# Side-chain swaps in a minibinder against a Burkholderia GAF domain protein

The target is a GAF domain-containing protein from Burkholderia ubonensis.

Target sequence: MSTANDWFKHVEDAFQRTVGHRLFTAMRIVASGGEAERIYSNDERAYPLTGRKPMLRDAWYTRVVVEQRSFLARQPDEFRAFYADHEKIVAMGLGSAINVPVIHDGHVLGTINLLDRCHAYAESVLPTCERLAHGAVQAFLSAAAGSGK

Starting binder: MRSRREEIKERFRERFPELAFLLEVFFEDLDKDPEAIEDVLILFETFAEGKGYDEEAIEELREMLREYAKE

Predicted structure:
């Protein structure tokens, strides 16, 4: 018997074995792209599964949701304008991030998000991230079915 | 008439029924980019381990997916 959480754990394990991360989360896009909801976190104490946050139609949204391309920040200056929690991230010792769109039927269901120390990630890992994130499609669809009854 | 790829897919579904949902997702990825096989294998392995498959079964799984990628 598999749950969306079990599926995300297997996907996270695959990312850990290849790309590596300290923080791994999944955010589901809801309400026609107006909001995002965290549906998985490997650190629920710091990043709990609570509430929805609005999604701004900024350059990040254009790149990740509209253009369906991964966002890579190698250092805090590159995510500060987009991540409201950038100070918390830095306080945790994290400084680089990847947001990977999970694409299904031409639409972005949400993102898989990897964070690690400053300069942990480079462009070269993005193809692997995008391939592995495709394994999370069913987890996102399962989470949506459970919430949107 | 069934292609070699279809034969491998049917064998996979019969041998690893709990992983069939991944097959449907990654099949197209391997068709379009057979070089993705190593990333795909890692994902199938983590799911197989989670379902309690042993190392002999996981090696069987690797062989089937590599065979598929070569077709």
């Amino acid at each position: 018997m598999s749950t969306a959480n079990d599926w995300f754990k297997h996907v996270e394990d695959a990312f850990q074995r290849t790309v590596g991360h300290r923080l791994f989360t999944a955010m589901r896009i809801v309400a026609s792209g107006g909001e995002a909801e965290r549906i998985y976190s490997n650190d629920e104490r710091a990043y709990p599964l609570t509430g929805r946050k609005p999604m701004l139609r900024d350059a990040w949204y254009t790149r990740v949701v509209v253009e369906q391309r991964s966002f890579l920040a190698r250092q805090p200056d590159e995510f500060r304008a987009f991540y409201a929690d950038h100070e918390k991230i830095v306080a945790m010792g994290l400084g680089s991030a990847i947001n990977v769109p999970v694409i299904h039927d031409g639409h972005v269901l949400g993102t898989i998000n990897l964070l690690d120390r400053c300069h942990a990630y480079a462009e070269s890992v993005l193809p692997t991230c995008e391939r592995l994130a495709h394994g999370a499609v069913q987890a996102f669809l399962s989470a949506a079915a459970g919430s949107g009854k | 008439m069934r292609s070699r790829r279809e034969e491998i897919k049917e064998r996979f579904r019969e041998r690893f029924p709990e992983l069939a949902f991944l097959l449907e997702v990654f099949f197209e990825d391997l068709d379009k980019d057979p070089e993705a096989i190593e990333d795909v294998l890692i994902l199938f392995e983590t799911f197989a381990e989670g379902k309690g498959y042993d190392e002999e079964a996981i090696e069987e799984l690797r062989e089937m997916l590599r065979e598929y990628a070569k077709e």

All structures and binding effects described here were predicted by computation, and none was measured.

## Step 1: V25I/I42D

Binder V25, in helix 2, rested against target H134, while I42, in helix 3, lay against target A14, R17 and T18. When V25I/I42D was introduced, the predicted complex was far weaker, and the binder could not be placed reliably. Putting a charge against the A14 methyl group may have been costly, but the extra bulk at 25 could also have contributed.

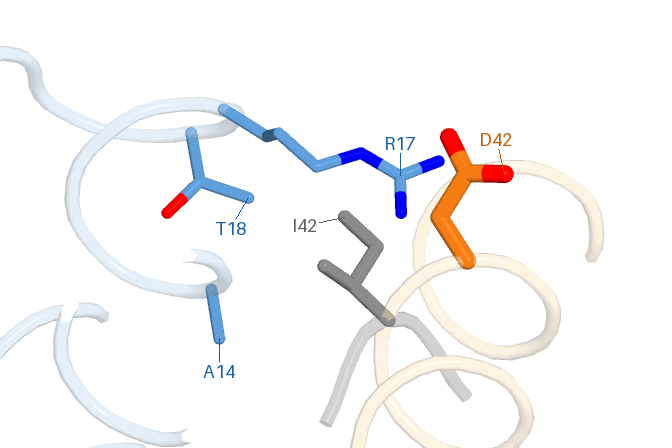
I42D beside target A14, R17 and T18, with the old side chain gray, the new one orange and target residues blue. Here and below, any dashes link polar atoms that lie close in one sampled model; some don't hold up in repeat predictions, and the text doesn't count them.

## Step 2: D39E

Binder D39, in helix 3, sat against target T128 and R131, hydrogen-bonding to the first and forming a salt bridge with the second. Engineered into the running best, still the starting design, D39E greatly loosened predicted binding. No trustworthy complex emerged. The charge was unchanged, so the additional methylene probably carried the carboxylate past the spot where it could serve both partners.

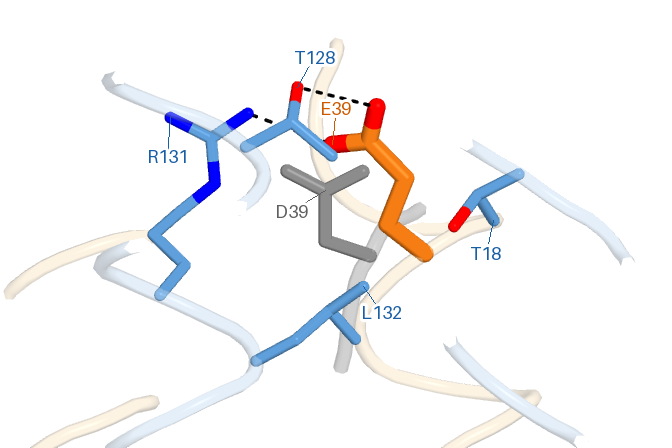
D39E with target T18, T128, R131 and L132.

## Step 3: L43E/F47H

In binder helix 3, L43 touched target V11, and F47 nestled against target W7, H10 and V11. L43E/F47H was likely a major setback, leaving the binding mode uncertain. Both swaps brought polar groups to a largely greasy patch, where they would presumably shed water without finding good partners.

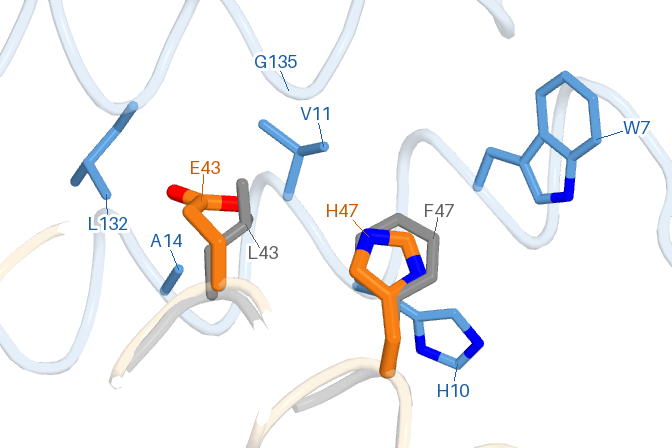
L43E/F47H laid onto the earlier design's pose, near target W7, H10, V11 and A14.

## Step 4: T46F

Binder T46, in helix 3, hydrogen-bonded to the backbone of target H10 and fitted against H10, D13, A14 and R17. For T46F, the computed consequence was much worse binding, with no dependable placement. Phenylalanine has no hydroxyl to make that bond, and its ring was probably too large for a spot so close to the target helix.

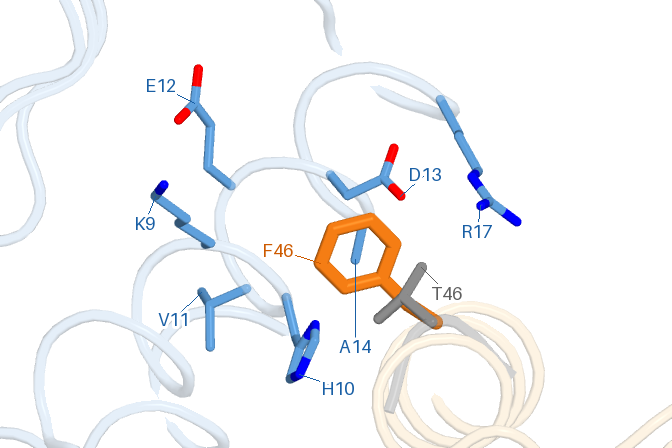
T46F laid onto the earlier design's pose, near target H10, D13, A14 and R17.

## Step 5: E45D/E49D

Binder E45 only grazed target R17. E49, a turn further along helix 3, formed a salt bridge with R17 while sitting near the like charge of target D13. With E45D/E49D, the binder was predicted to grip far worse, and its position became uncertain. The shorter acids may have struggled to reach R17, and aspartate also favors helices less than glutamate does.

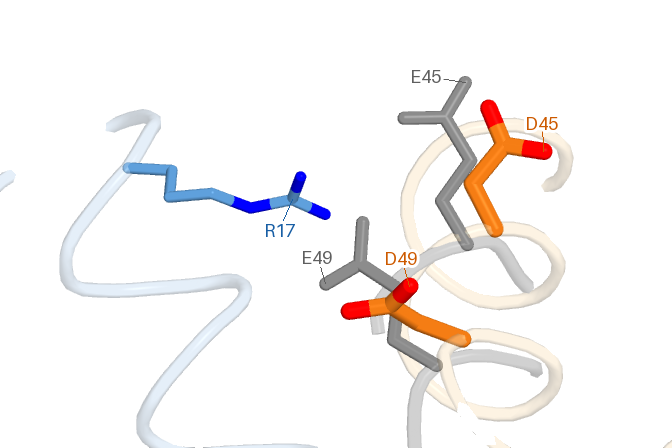
E45D/E49D beside target R17.

## Step 6: F47L

This swap replaced only the binder ring that met target W7, H10 and V11. When F47L was introduced, the modelled complex was weaker. L47 still touched W7 and H10 but no longer reached V11. Binder L22 and K51 gained contact with W7, while close packing was lost between binder D39 and target R131, I42 and A14, and L43 and V11. The ring apparently helped seat all of helix 3 in a way that leucine could not.

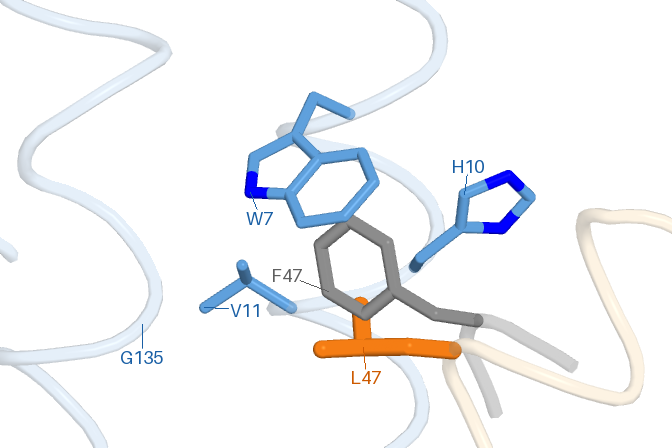
F47L with target W7, H10, V11 and G135.

## Step 7: A36G/I42H

Binder A36, in helix 3, leaned on target R131, and I42 covered target A14, R17 and T18. Engineered into the running best, A36G/I42H sharply loosened computed binding. G36 hardly reached R131, and H42 retained only T18. Either loss of packing could have mattered, and glycine may also have destabilized the helix.

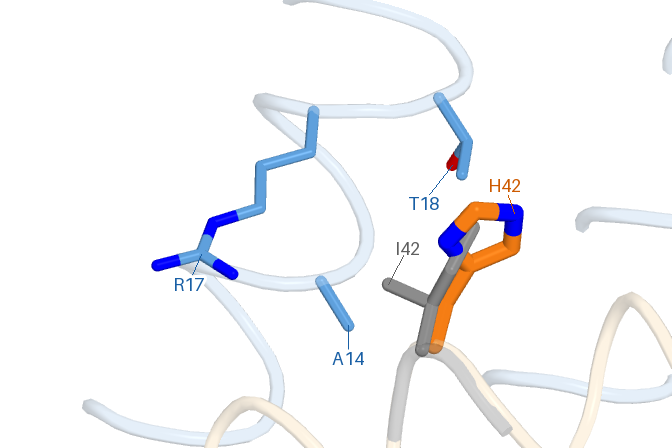
I42H with target A14, R17 and T18.

## Step 8: I42V

Here binder I42, against target A14, R17 and T18, was shortened by one carbon. I42V was likely a large improvement, and it became the running best. V42 kept the same neighbors, so the contacts alone did not explain the gain. Perhaps a smaller side chain that was still nonpolar and branched let the helices settle together more comfortably.

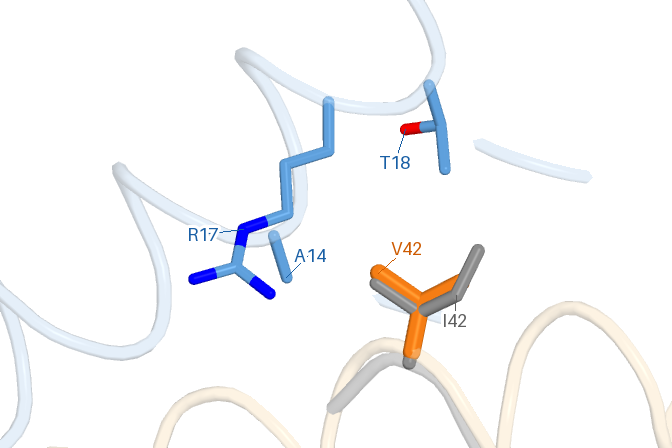
I42V with target A14, R17 and T18.

## Step 9: D29N

Binder D29, in helix 2, hydrogen-bonded to target H134. With D29N added to the I42V design, predicted binding held about level, and the swap was not carried forward. N29 made a hydrogen bond to the same histidine, suggesting that a polar group of this size was enough and the negative charge was dispensable.

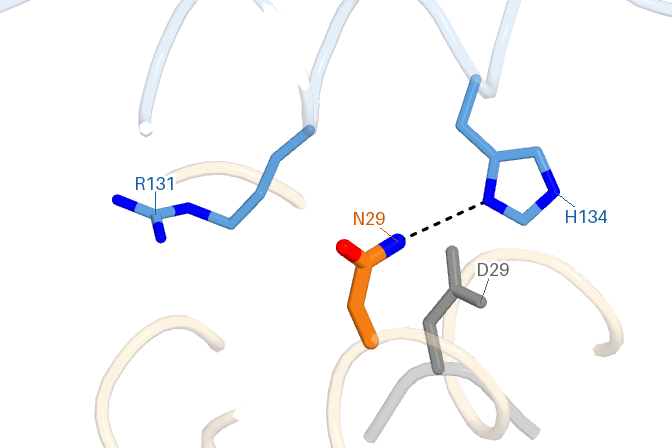
D29N with target R131 and H134.

## Step 10: L43F/T46L

In the running best, binder L43 touched target V11 and A14, and T46 retained its hydrogen bond to the target H10 backbone. With L43F/T46L, the binder was expected to grip far worse, and no reliable arrangement was found. Both replacements were bulkier and one removed the hydroxyl, so crowding, the missing bond or both could have been responsible.

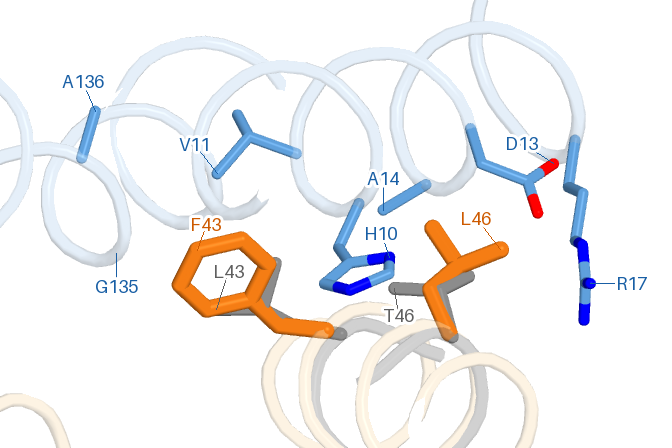
L43F/T46L laid onto the earlier design's pose, near target H10, V11, A14, R17 and G135.

## Step 11: F47W/E49Q

Binder F47 lay against target W7, H10 and V11, and E49 paired with target R17. When F47W/E49Q was introduced, the predicted complex was much weaker and its geometry uncertain. Tryptophan may have overfilled the phenylalanine site. Glutamine would have eased any repulsion from target D13, but at the price of the salt bridge. The two effects could not be separated.

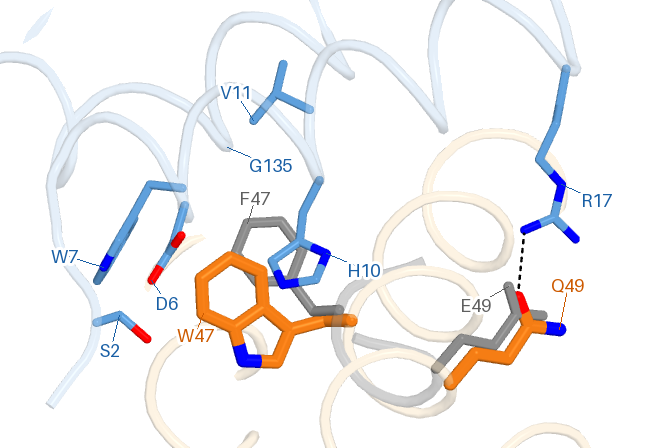
F47W/E49Q with target W7, H10, V11 and R17.

## Step 12: L43V/T46I

These swaps again involved binder L43, against target V11 and A14, and T46, bonded to the target H10 backbone. Engineered into the running best, L43V/T46I greatly loosened modelled binding, with no convincing docked structure. Valine may have been too short at 43, while isoleucine kept threonine's branching but lacked its hydroxyl.

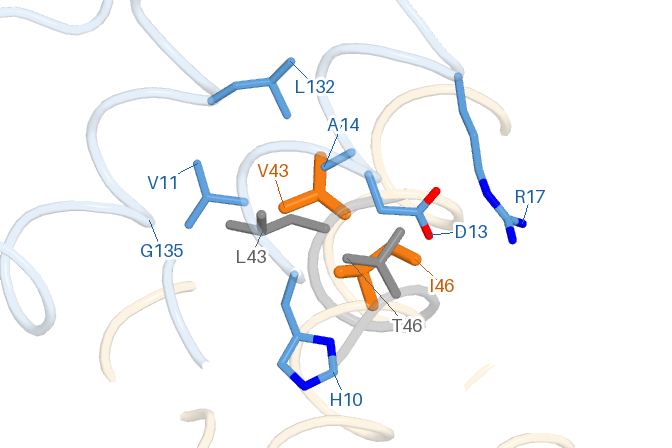
L43V/T46I with target H10, V11, D13, A14 and R17.

## Step 13: V25E/T46I

Binder V25 contacted target H134, and T46 sat among target H10, D13, A14 and R17. V25E/T46I was likely a severe setback. E25 touched target V137 instead of H134. I46 kept its neighbors but made no backbone hydrogen bond, and binder V42 lost touch with R17. This fitted a need for the hydroxyl at 46, although the new charge at 25 may have shared the blame.

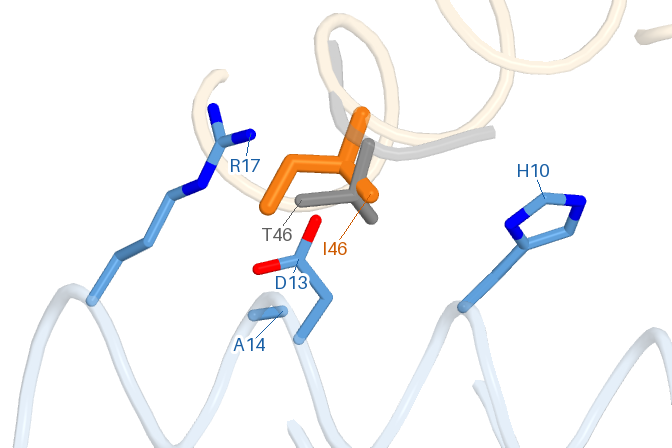
T46I with target H10, D13, A14 and R17.

## Step 14: L41A

Binder L41, in helix 3, made no consistent contact with the target. The predicted consequence of L41A was worse binding. A41 made no consistent contact either, but binder F21 lost its contact with target Q138. The effect was presumably indirect, with leucine helping to hold the binder's own helices in position.

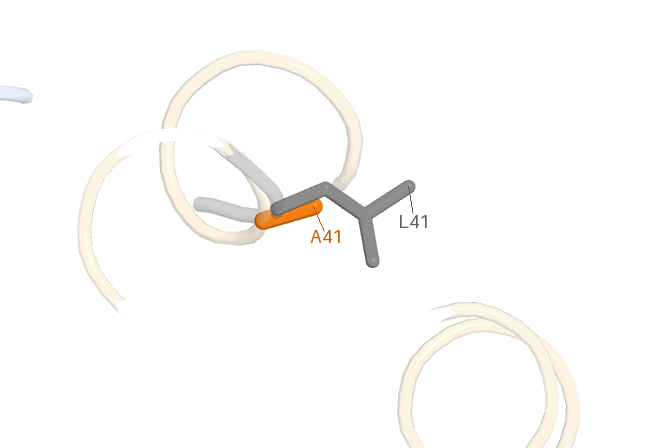
L41A, with no target residue close enough to be drawn.

## Step 15: L43Q

Binder L43, against target V11 and A14, was now changed alone. With L43Q, the binder's computed grip was far worse, and its placement could not be trusted. Glutamine is close to leucine in size, so the likely problem was an amide facing nonpolar side chains. The earlier paired swaps to E, F and V were consistent with a site selective for both greasiness and shape.

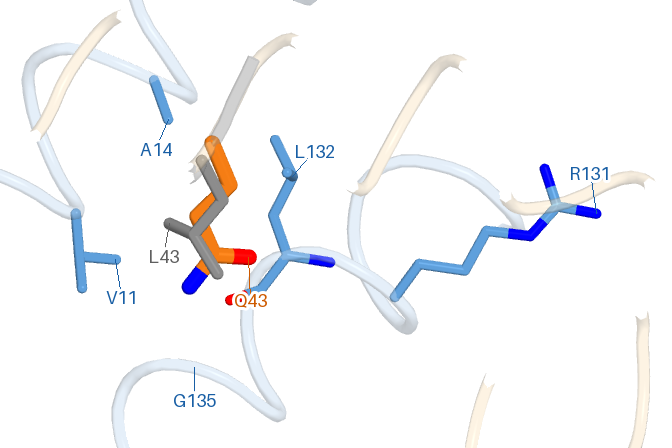
L43Q laid onto the earlier design's pose, near target V11, A14, L132 and G135.

## Step 16: F26L/V42E

Binder F26, in helix 2, covered target H134 and G135, while V42 met target A14, R17 and T18. When F26L/V42E was introduced, the predicted complex was far weaker.

L26 only brushed G135. E42 kept valine's neighbors and added a salt bridge to R17. Binder D29 also gained packing against H134, and L43 against L132 and G135, but D39 lost its hydrogen bond to target T128. A larger, charged residue at 42 may have shifted helix 3, though L26 could have contributed. The new salt bridge did not rescue the pair.

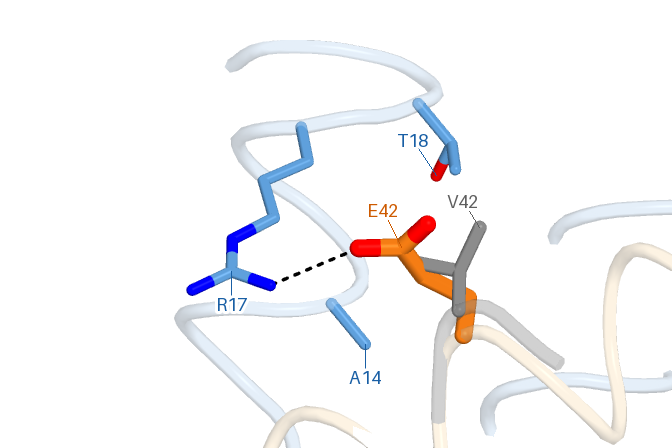
V42E with target A14, R17 and T18.

## Step 17: E49L

Binder E49 had an attractive partner in target R17 and a repulsive neighbor in target D13. Engineered into the running best, E49L greatly loosened predicted binding. L49 found no lasting target contact. The salt bridge was evidently worth more than relief from D13, a reading that also fitted the paired swaps containing D49 and Q49.

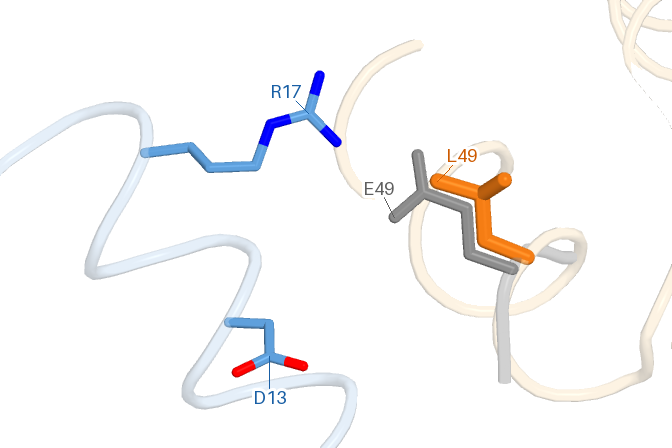
E49L with target D13 and R17.

## Step 18: F26N

This time binder F26, over target H134 and G135, was replaced alone. F26N was likely an improvement, and it joined I42V in the running best.

N26 touched H134 but not G135. Binder L23 now reached G135, L22 met target W7, and D29 settled against H134, while binder F21 lost W7 and Q138. Removing the ring may have let helix 2 reseat. Leucine had not helped in step 16, but it came with V42E, so whether size or polarity mattered more remained open.

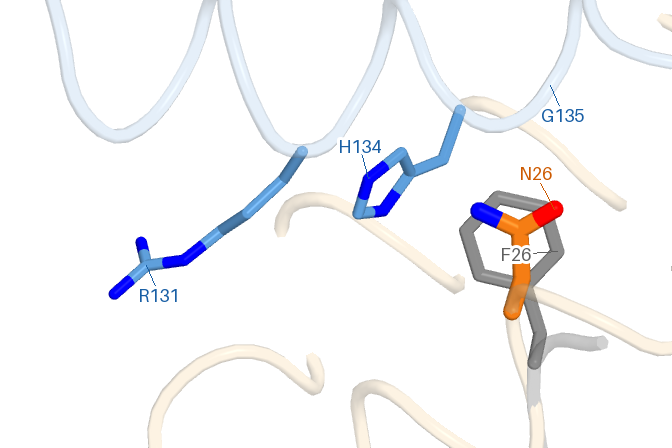
F26N with target R131, H134 and G135.

## Step 19: N26Q/K51M

Binder N26 rested on target H134, and K51, in helix 3, made only glancing contact with target W7. For N26Q/K51M, the modelled consequence was better binding, and both swaps were kept.

Q26 hydrogen-bonded to the backbone of target R131, and binder F21 regained Q138. M51 had no persistent target contact. The longer reach of the glutamine amide is a plausible explanation, but neither swap was tested alone, and methionine could have helped indirectly.

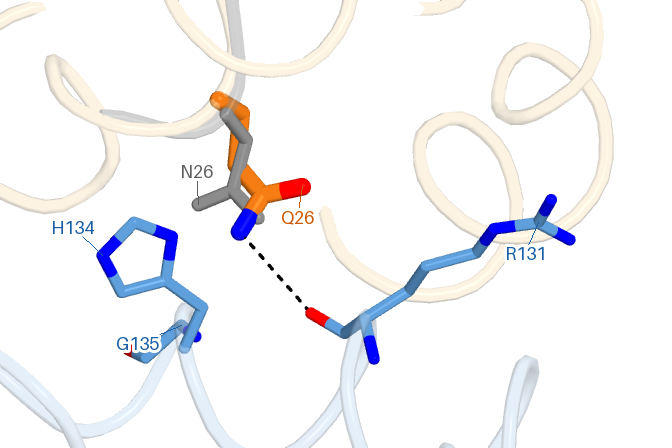
N26Q with target R131, H134 and G135.

## The final design

The best design overall carried F26Q/I42V/K51M. It was predicted to bind far better than the start, with a confidently modelled interface.

Final binder: MRSRREEIKERFRERFPELAFLLEVQFEDLDKDPEAIEDVLVLFETFAEGMGYDEEAIEELREMLREYAKE

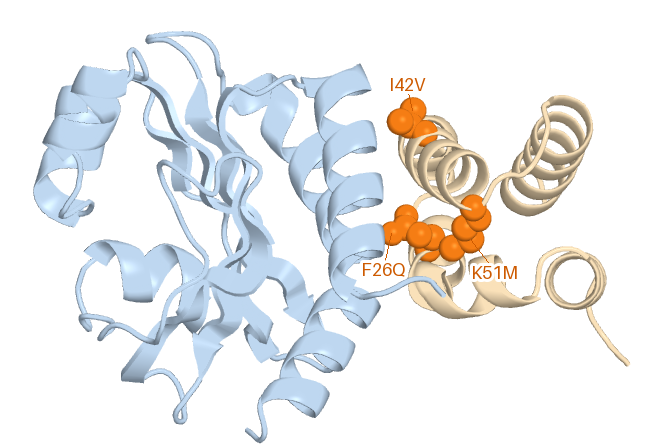
The whole final complex, with the target pale blue, the binder pale orange and the side chains that differ from the start as orange spheres.

## What this target wants from a binder

The predictions favored a closely fitted binder helix 3, with a small nonpolar valine at 42 against target A14, R17 and T18. They also favored leucine at 43 against V11, threonine at 46 bonding to the H10 backbone, and phenylalanine at 47 against W7, H10 and V11. On either side, acids of suitable reach met the target's arginines: binder D39 with R131 and T128, and binder E49 with R17. Binder D33 and A36 also engaged R131, although neither was varied alone.

On helix 2, the predictions preferred an amide to phenylalanine at 26 and accepted either D or N at 29, facing target H134. Binder F21, L22, L23 and V25 supplied nonpolar contacts across target W7, H134, G135 and Q138.

The predictions argued against a polar residue at 43, a bulky hydrophobe at 46, leucine at 47, lengthening D39, giving up the E49 salt bridge, or trimming the apparently structural L41. Designs with a charge or histidine at 42 also fared poorly, though always alongside a second swap.